# Substitutions in a minibinder against hemerythrin

The binder covered a mostly helical face of bacterial hemerythrin, together with the loop at the target's N-terminus. This surface mixed aliphatic and aromatic side chains with polar and charged ones. The binder, a 77-residue miniprotein, laid its first helix along it and made further contacts from its second.

Target sequence: MPIKWTEDLATGVNEIDDQHKELFKMINELLDACNKGKGREMIDKVILFLSDYVIHHFGTEERLMTRYNYPQSQSHKSQHQYFLRGYSDLKKELEISEERLIAIIGTNQLLSDWLINHIGKVDKALGEFLKTKI

Starting binder sequence: NKKKEIKNIKAMIILYKQVEEFKKAILKIVKEEIEESSSEEERKKLRKIYRELKRQLRRRQRELKEEQRKLKKVEAQ

Computed backbone of the complex, before any changes:
């Protein structure tokens, strides 16, 4: 069952929150597809979404971190690099293997870790900092 | 402050619940694949995957319970 976005998840920075809402929506669509036995059909759409999302979202956050001299910028960027490595590995696995199940499992792991470790923790810290500057 | 701490804990609980549902869905898919497979070699590979995914789900469920206990403790202060 999909979980709705709530204001408890908000960082308080509109640009970041809008991008988080888009990711949350995509994860819910993938979850719904998986529950209906259509997760394999959805995976190409998710991979395409993630390609645009990482460029736009990471670019937004890194631009803001530079503009306002965020003290934890390096730690935050390291999380971006970790995600990009996992995403790249997933894309390579999908190109080598025609087994969509492996891609669905890998996507599940990547996005689950991202939700907990990045959105829940690191982006909230960045949002709190930015509210004192903007 | 206490209000901000409660909001952050509630946010983590929401995220852990989403992850729990997501991992349950993938376990169901892998279980169905095991049942539909015509190859014992493939079933052995899928069972190994299933066990690993179940360990991941159990870990996240423990983390969720810990976060829920943290919320109760902070609210009781």
């Amino acid at each position: 069952m999909p979980i709705k976005w709530t204001e408890d998840l908000a960082t308080g920075v509109n640009e970041i929150d809008d991008q988080h809402k888009e990711l949350f929506k995509m994860i819910n669509e993938l979850l719904d597809a998986c529950n209906k036995g259509k997760g394999r059909e959805m995976i190409d759409k998710v991979i395409l979404f993630l390609s645009d999302y990482v460029i736009h979202h990471f670019g937004t956050e890194e631009r803001l971190m530079t503009r306002y001299n965020y003290p934890q910028s390096q730690s935050h960027k390291s999380q971006h690099q970790y995600f990009l490595r996992g995403y790249s590995d997933l894309k390579k696995e999908l190109e080598i293997s025609e087994e969509r199940l492996i891609a669905i499992i890998g996507t599940n792991q990547l996005l689950s870790d991202w939700l907990i470790n990045h959105i829940g923790k690191v982006d909230k810290a960045l949002g709190e900092f930015l509210k004192t500057k903007i | 402050n206490k209000k901000k701490e409660i909001k952050n804990i509630k946010a983590m609980i929401i995220l852990y619940k989403q992850v729990e549902e997501f991992k349950k869905a993938i376990l169901k898919i892998v279980k169905e694949e095991i049942e539909e497979s015509s190859s014992e070699e493939e079933r052995k590979k899928l069972r190994k995957i299933y066990r690993e995914l179940k360990r991941q789900l159990r870990r996240r469920q423990r983390e969720l319970k810990e976060e829920q206990r943290k919320l109760k403790k902070v609210e009781a202060q």

All structures, and all verdicts on whether binding rose, fell or held steady, came from computation rather than measurement. Each variant was built on and compared with the parent, meaning the best design at that point. Substitutions always refer to the binder.

## The second helix and the middle of the interface

The substitution p.Gln56Phe, in the binder's second helix, was predicted to be beneficial. The glutamine had formed a hydrogen bond with target Gln109, whereas the phenylalanine only grazed that residue. Binder Glu21 also lost its hydrogen bond to the backbone of target Met1, and binder Ile26 lost contact with target Ile104. These contacts did not explain the gain. The variant became the parent.

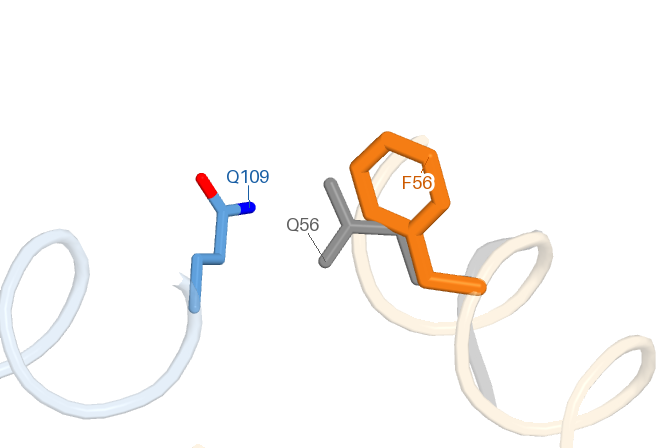
The p.Gln56Phe site, with the old side chain in gray, the new one in orange and target Gln109 in blue. Dashes in these pictures mark polar contacts in a single prediction; the text counts only contacts that most of the models share.

Combining p.Glu21Phe and p.Phe22Val in the first helix gave a large predicted loss. Binder Phe22 had rested against target Ile27, Leu30 and Asn108, with its backbone hydrogen-bonded to Asn108; the valine lay against target Leu31 instead. The new ring at position 21 met target Met1 and Pro2, where the glutamate had made only marginal contact. Removing a large side chain from a hydrophobic patch was the likely cost, although neither substitution was tested alone.

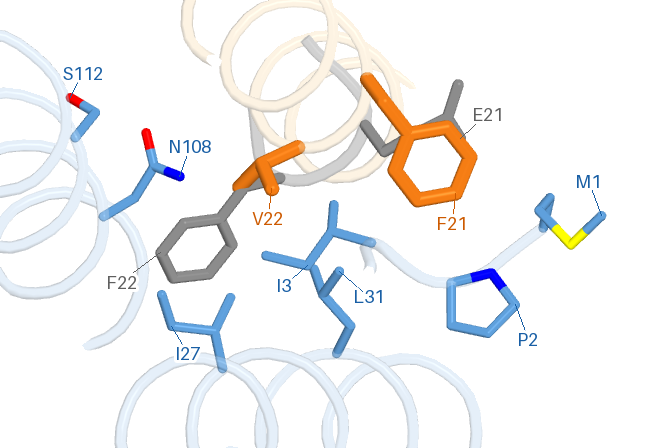
The p.Glu21Phe and p.Phe22Val sites with target Met1, Pro2, Ile27, Leu31 and Asn108.

Computed binding was essentially unchanged by p.Lys23Thr. Threonine kept the lysine's hydrogen bond to target Asn108 and also nestled against that residue. Elsewhere, gains such as binder Leu15 reaching target Ile119 may have offset losses that included the backbone hydrogen bond from binder Phe22. The substitution was not kept.

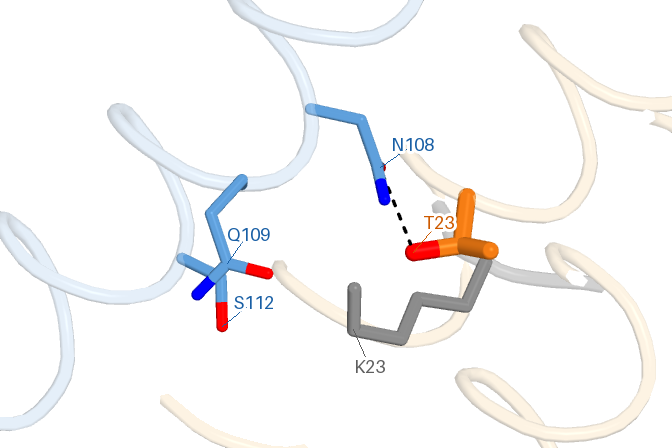
The p.Lys23Thr site beside target Asn108, Gln109 and Ser112.

With p.Val19Met, computed binding went down sharply. The valine had sat in the middle of the interface against target Ser112, Leu115 and Ile116. Methionine retained those neighbours and reached target Ile3, but binder Phe22 lost its contact with target Leu30 and its backbone hydrogen bond. The longer side chain probably crowded a site that valine already filled, disturbing the next helical turn.

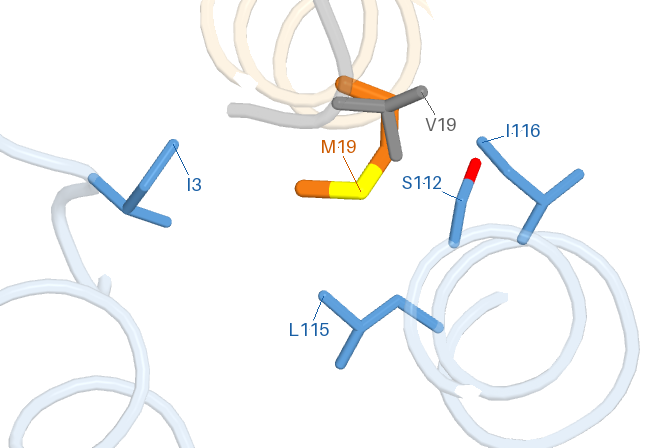
The p.Val19Met site among target Ile3, Ser112, Leu115 and Ile116.

The pair p.Phe22Ala and p.Phe56Leu was predicted to be strongly deleterious. Alanine gave up the ring's contacts with target Ile27 and Leu30 and hardly reached target Ile3 or Asn108. Leucine at position 56 remained as peripheral to target Gln109 as the phenylalanine had been. This pointed again to the loss of binder Phe22, though the variant did not isolate it.

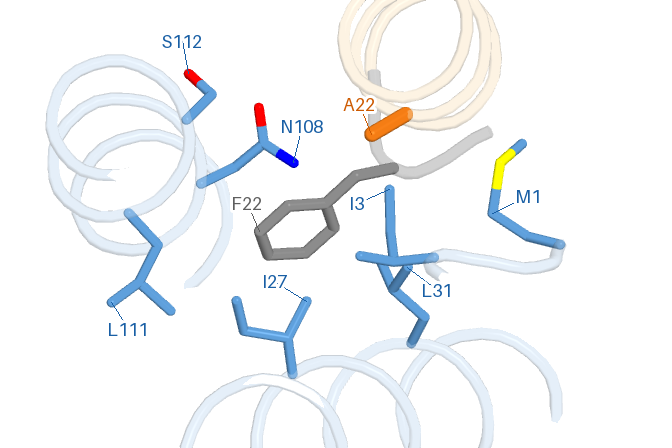
The p.Phe22Ala site with target Ile3, Ile27, Leu31, Asn108 and Leu111.

A predicted loss followed p.Lys23His. Like threonine, histidine preserved the hydrogen bond to target Asn108 and lay against it, while the backbone hydrogen bond from binder Phe22 disappeared. Here, however, Phe22 also parted from target Ile27, and binder Arg60 from target Ile116. The rigid imidazole ring may have been harder to accommodate than either a flexible lysine or a small threonine.

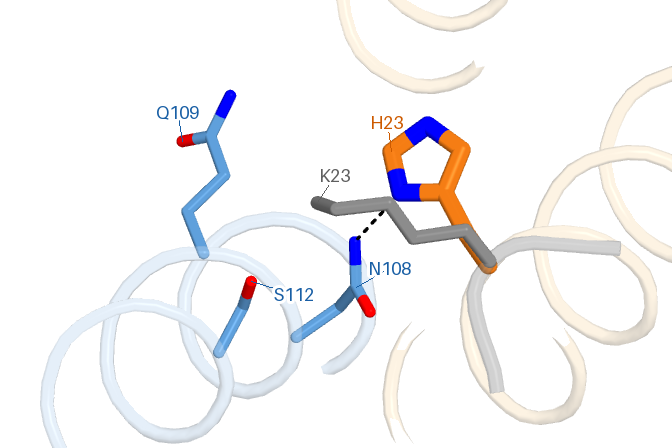
The p.Lys23His site beside target Asn108, Gln109 and Ser112.

## Charged margins and hydrophobic patches

Together, p.Lys7Glu and p.Leu46Pro lowered computed binding greatly. Binder Lys7 had lain against target Asp8, whereas the glutamate found no stable partner. In the second helix, proline made closer contact with target Leu101 than leucine had, and salt bridges appeared from binder Glu33 to target Arg100 and from binder Lys45 to target Glu99. Repulsion by Asp8 or proline's tendency to disrupt helices could have outweighed these additions; their effects could not be separated.

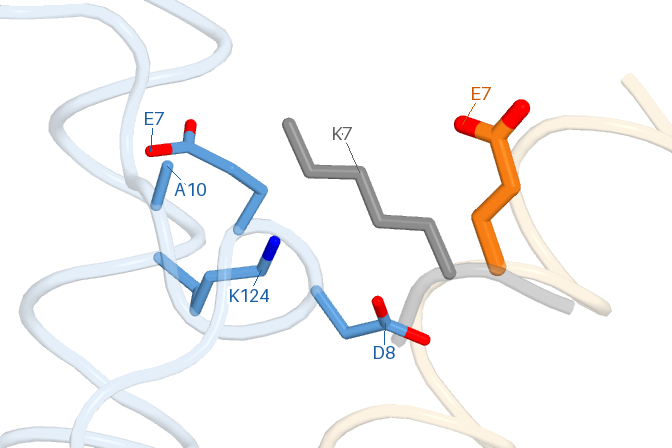
The p.Lys7Glu site near target Glu7, Asp8, Ala10 and Lys124.

The variant carrying p.Glu21Asp and p.Glu33Ala was predicted to be deleterious. Binder Glu33 had formed a salt bridge with target Arg40 and leaned on target Leu101; alanine kept only a trace of the latter contact. Shortening position 21 removed its already faint contacts with target Met1, Ile3 and Leu31. The missing charge pair seemed the likelier cause, but both substitutions may have contributed.

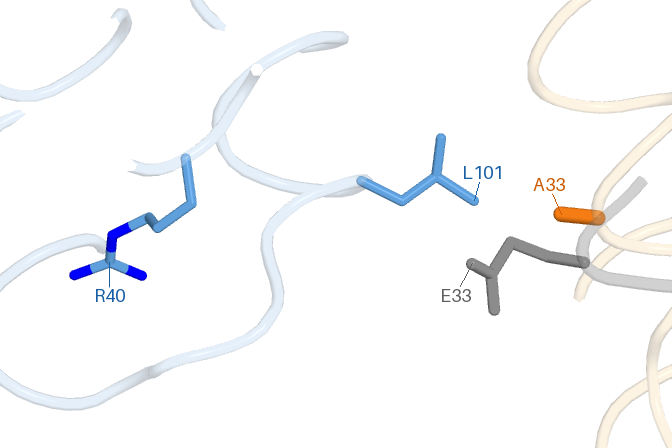
The p.Glu33Ala site with target Arg40 and Leu101.

On its own, p.Leu15Lys produced a large predicted loss. The leucine had occupied a hydrophobic patch formed by target Leu9, Phe24 and Leu115. The variant could not be placed reliably on the target, so its contacts were unknown. A reasonable inference was that burying a charged amine among these nonpolar side chains cost too much, since nothing in the patch could replace the water around it.

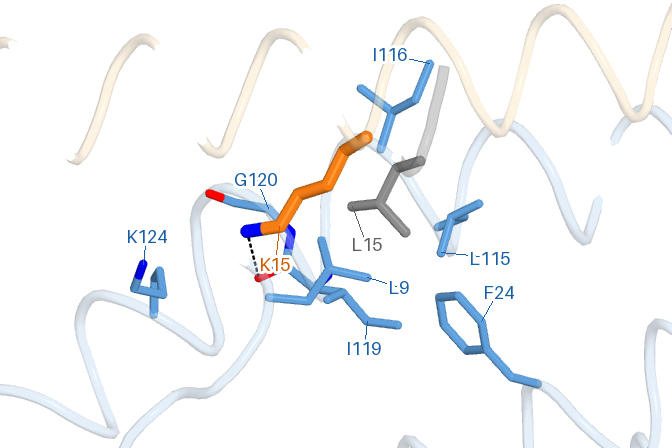
The p.Leu15Lys site with target Leu9, Phe24, Leu115 and Ile119.

Computed binding fell steeply with p.Val19Tyr and p.Ile49Asp. Tyrosine still touched target Ser112 and Ile116 but lost valine's contact with target Leu115, and binder Met12 came away from target Ile116. Position 49, in the second helix, only skimmed target Ile105 before and after. The result agreed with the methionine variant in suggesting limited room at position 19, although an aspartate near nonpolar surface might also have hurt.

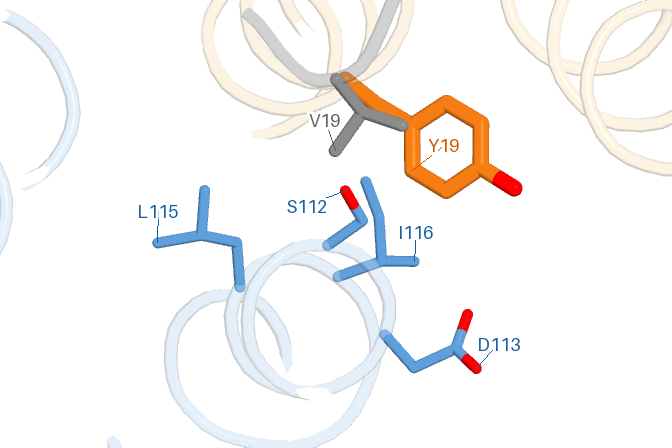
The p.Val19Tyr site among target Ser112, Asp113, Leu115 and Ile116.

The single substitution p.Val30Glu was predicted to be deleterious. Valine had fitted against target Ile105, whereas glutamate only brushed that residue and target Leu101. A carboxylate was probably a poor partner for this aliphatic surface.

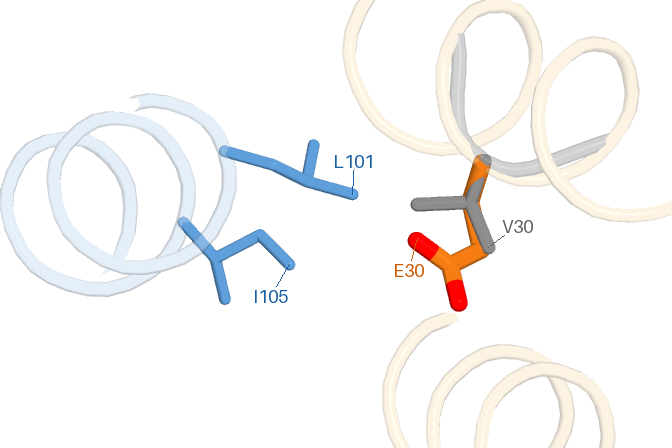
The p.Val30Glu site beside target Leu101 and Ile105.

A large predicted loss accompanied p.Met12Tyr. Methionine had stretched across target Ile116, Gly120 and Lys121, and tyrosine retained only the contact with Gly120. A flexible, unbranched side chain could apparently follow this part of the target helix more closely than a rigid aromatic ring.

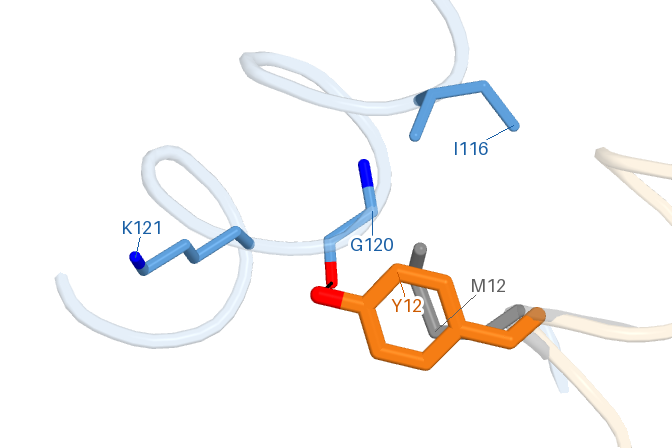
The p.Met12Tyr site with target Ile116, Gly120 and Lys121.

Introducing p.Leu15Tyr with p.Ala25Tyr sent computed binding far down. Binder Tyr15 hydrogen-bonded to the backbone of target Leu9 but exchanged leucine's contacts with target Phe24 and Leu115 for Ile119 and Gly120. Binder Tyr25 engaged target Leu31 and hydrogen-bonded to target Asn35, both of which alanine had scarcely reached. Meanwhile, binder Phe22 left target Ile27 and Leu30. The new hydrogen bonds seemingly could not repay the disturbed hydrophobic packing, whichever tyrosine was responsible.

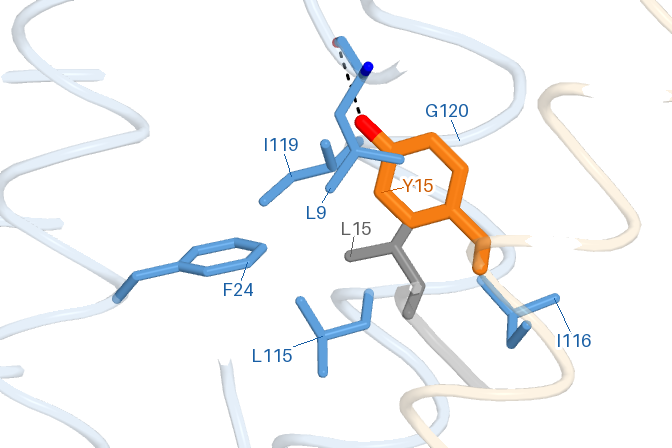
The p.Leu15Tyr site with target Leu9, Phe24, Leu115, Ile119 and Gly120.

The combination of p.Leu15Ile and p.Val30Met was predicted to be neutral. Isoleucine stayed against target Leu9 and Leu115 and traded target Phe24 for Ile116. Methionine kept valine's contact with target Ile105 and added target Leu101. Both sites appeared to tolerate other nonpolar, nonaromatic side chains, though opposing effects might have cancelled. The parent still carried only p.Gln56Phe.

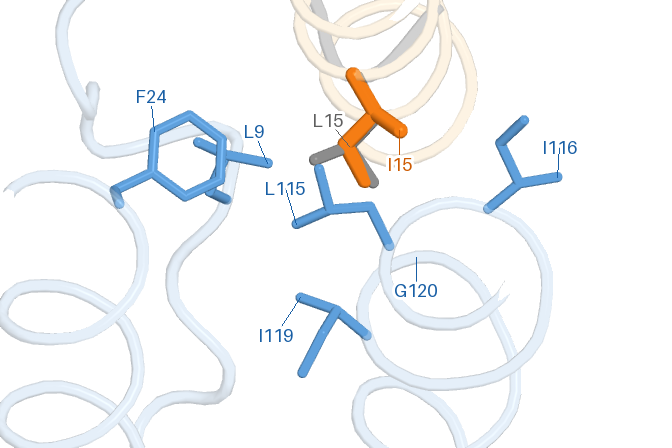
The p.Leu15Ile site with target Leu9, Phe24, Leu115 and Ile116.

## The turn at target Gly37 and the target's N-terminal region

Computed binding went up with p.Ala11Gly and p.Ile29Gln. Glutamine preserved isoleucine's contact with target Cys34, extended to target Gly37 and hydrogen-bonded to the backbone of target Gly39. Glycine largely surrendered alanine's contacts with target Asp8 and Leu9. Elsewhere, binder Gln18 and Lys28 gained hydrogen bonds to the backbones of target Ile3 and Asn35, respectively. Turns often expose backbone groups that an amide can satisfy, which made binder Gln29 a plausible contributor, but glycine may also have let the helix settle differently. Both substitutions passed into the new parent.

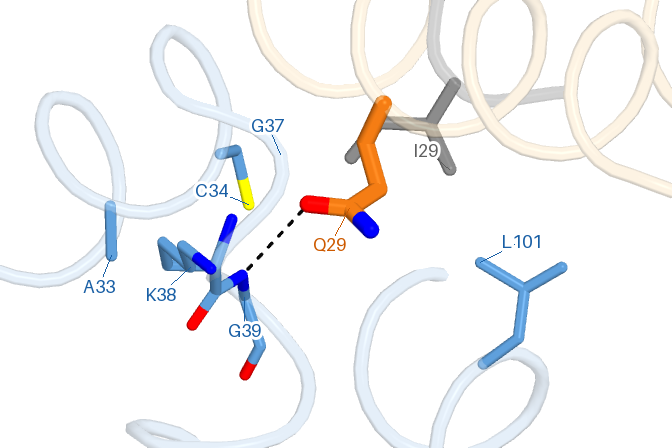
The p.Ile29Gln site near target Cys34, Gly37, Lys38 and Gly39.

No appreciable change in predicted binding came from p.Lys7His. Histidine lay against target Asp8, as lysine had, and added a hydrogen bond to target Lys124. At the edge of an interface, competition with water may leave such a bond worth little. The parent kept its lysine.

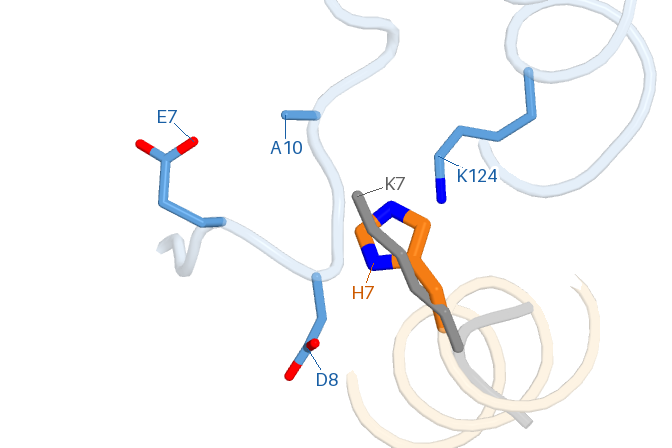
The p.Lys7His site near target Glu7, Asp8, Ala10 and Lys124.

The substitutions p.Gln18Ser and p.Glu32His together yielded a predicted gain. Serine remained against target Ile3 but lacked glutamine's hydrogen bond to its backbone. Binder Glu32 had hydrogen-bonded to the backbone of target Gly37; histidine instead bonded to the backbone of target Asn35 and rested on target Lys36 and Gly37. Binder Lys28 lost its own bond to Asn35. A closer fit around the turn could have explained the gain, as could reduced bulk at position 18. The pair was carried forward.

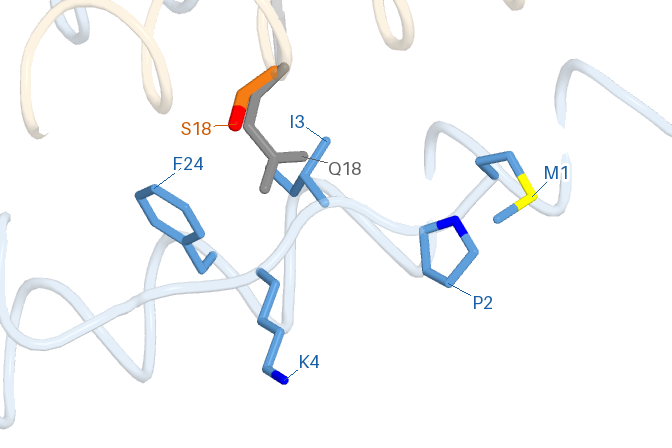
The p.Gln18Ser site with target Met1, Pro2, Ile3, Lys4 and Phe24.

Near the binder's N-terminus, p.Lys4Tyr was predicted to be strongly deleterious. In the parent, this lysine lay against target Glu128 and formed a salt bridge with it. No dependable binding arrangement emerged for the variant, leaving the tyrosine's contacts uncertain. Loss of the complementary positive charge was a plausible cause, and the substitution was not kept.

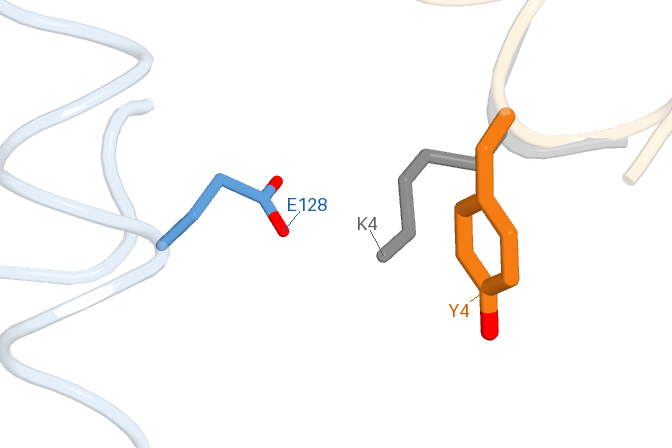
The p.Lys4Tyr variant laid onto the parent's pose, beside target Glu128.

## The whole interface

The best design overall carried p.Ala11Gly, p.Gln18Ser, p.Ile29Gln, p.Glu32His and p.Gln56Phe. Its predicted binding was far better than that of the starting design, and its interface was modelled with confidence.

Final binder sequence: NKKKEIKNIKGMIILYKSVEEFKKAILKQVKHEIEESSSEEERKKLRKIYRELKRFLRRRQRELKEEQRKLKKVEAQ

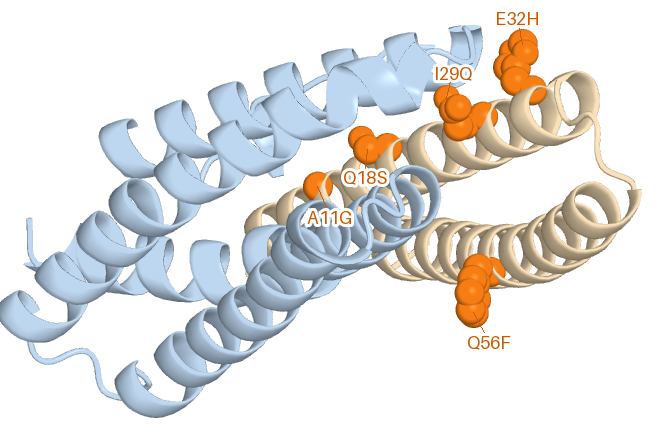
The final complex, with the target in pale blue, the binder in pale orange and the side chains that differ from the start as orange spheres.

The predictions favored a closely fitted hydrophobic stripe on the binder's first helix. It comprised a flexible methionine at position 12, leucine or perhaps isoleucine at 15 against target Leu9 and Leu115, a compact valine at 19, and a nonpolar residue at 30 against target Ile105. Phenylalanine at 22, facing target Ile27 and Leu30, also appeared important, although it was only replaced alongside other substitutions.

Around that stripe, the predictions favored complementary charges: binder Lys4 opposite target Glu128 and, less certainly, binder Glu33 opposite target Arg40. Lysine or threonine at binder position 23 suited target Asn108. Binder Gln29 and His32 supplied hydrogen bonds to the backbone around the target's turn, with their predicted gains shared with binder Gly11 and Ser18, respectively. Phenylalanine was preferred to glutamine at binder position 56 for reasons the contacts did not reveal.

The binder changes to avoid, on these predictions, were lysine at 15, glutamate at 30, larger side chains at 19, histidine at 23, tyrosine at 4 or 12, and probably tyrosine at 15 or small residues at 22. Extra contacts elsewhere did not rescue computed binding when the central hydrophobic fit was disturbed.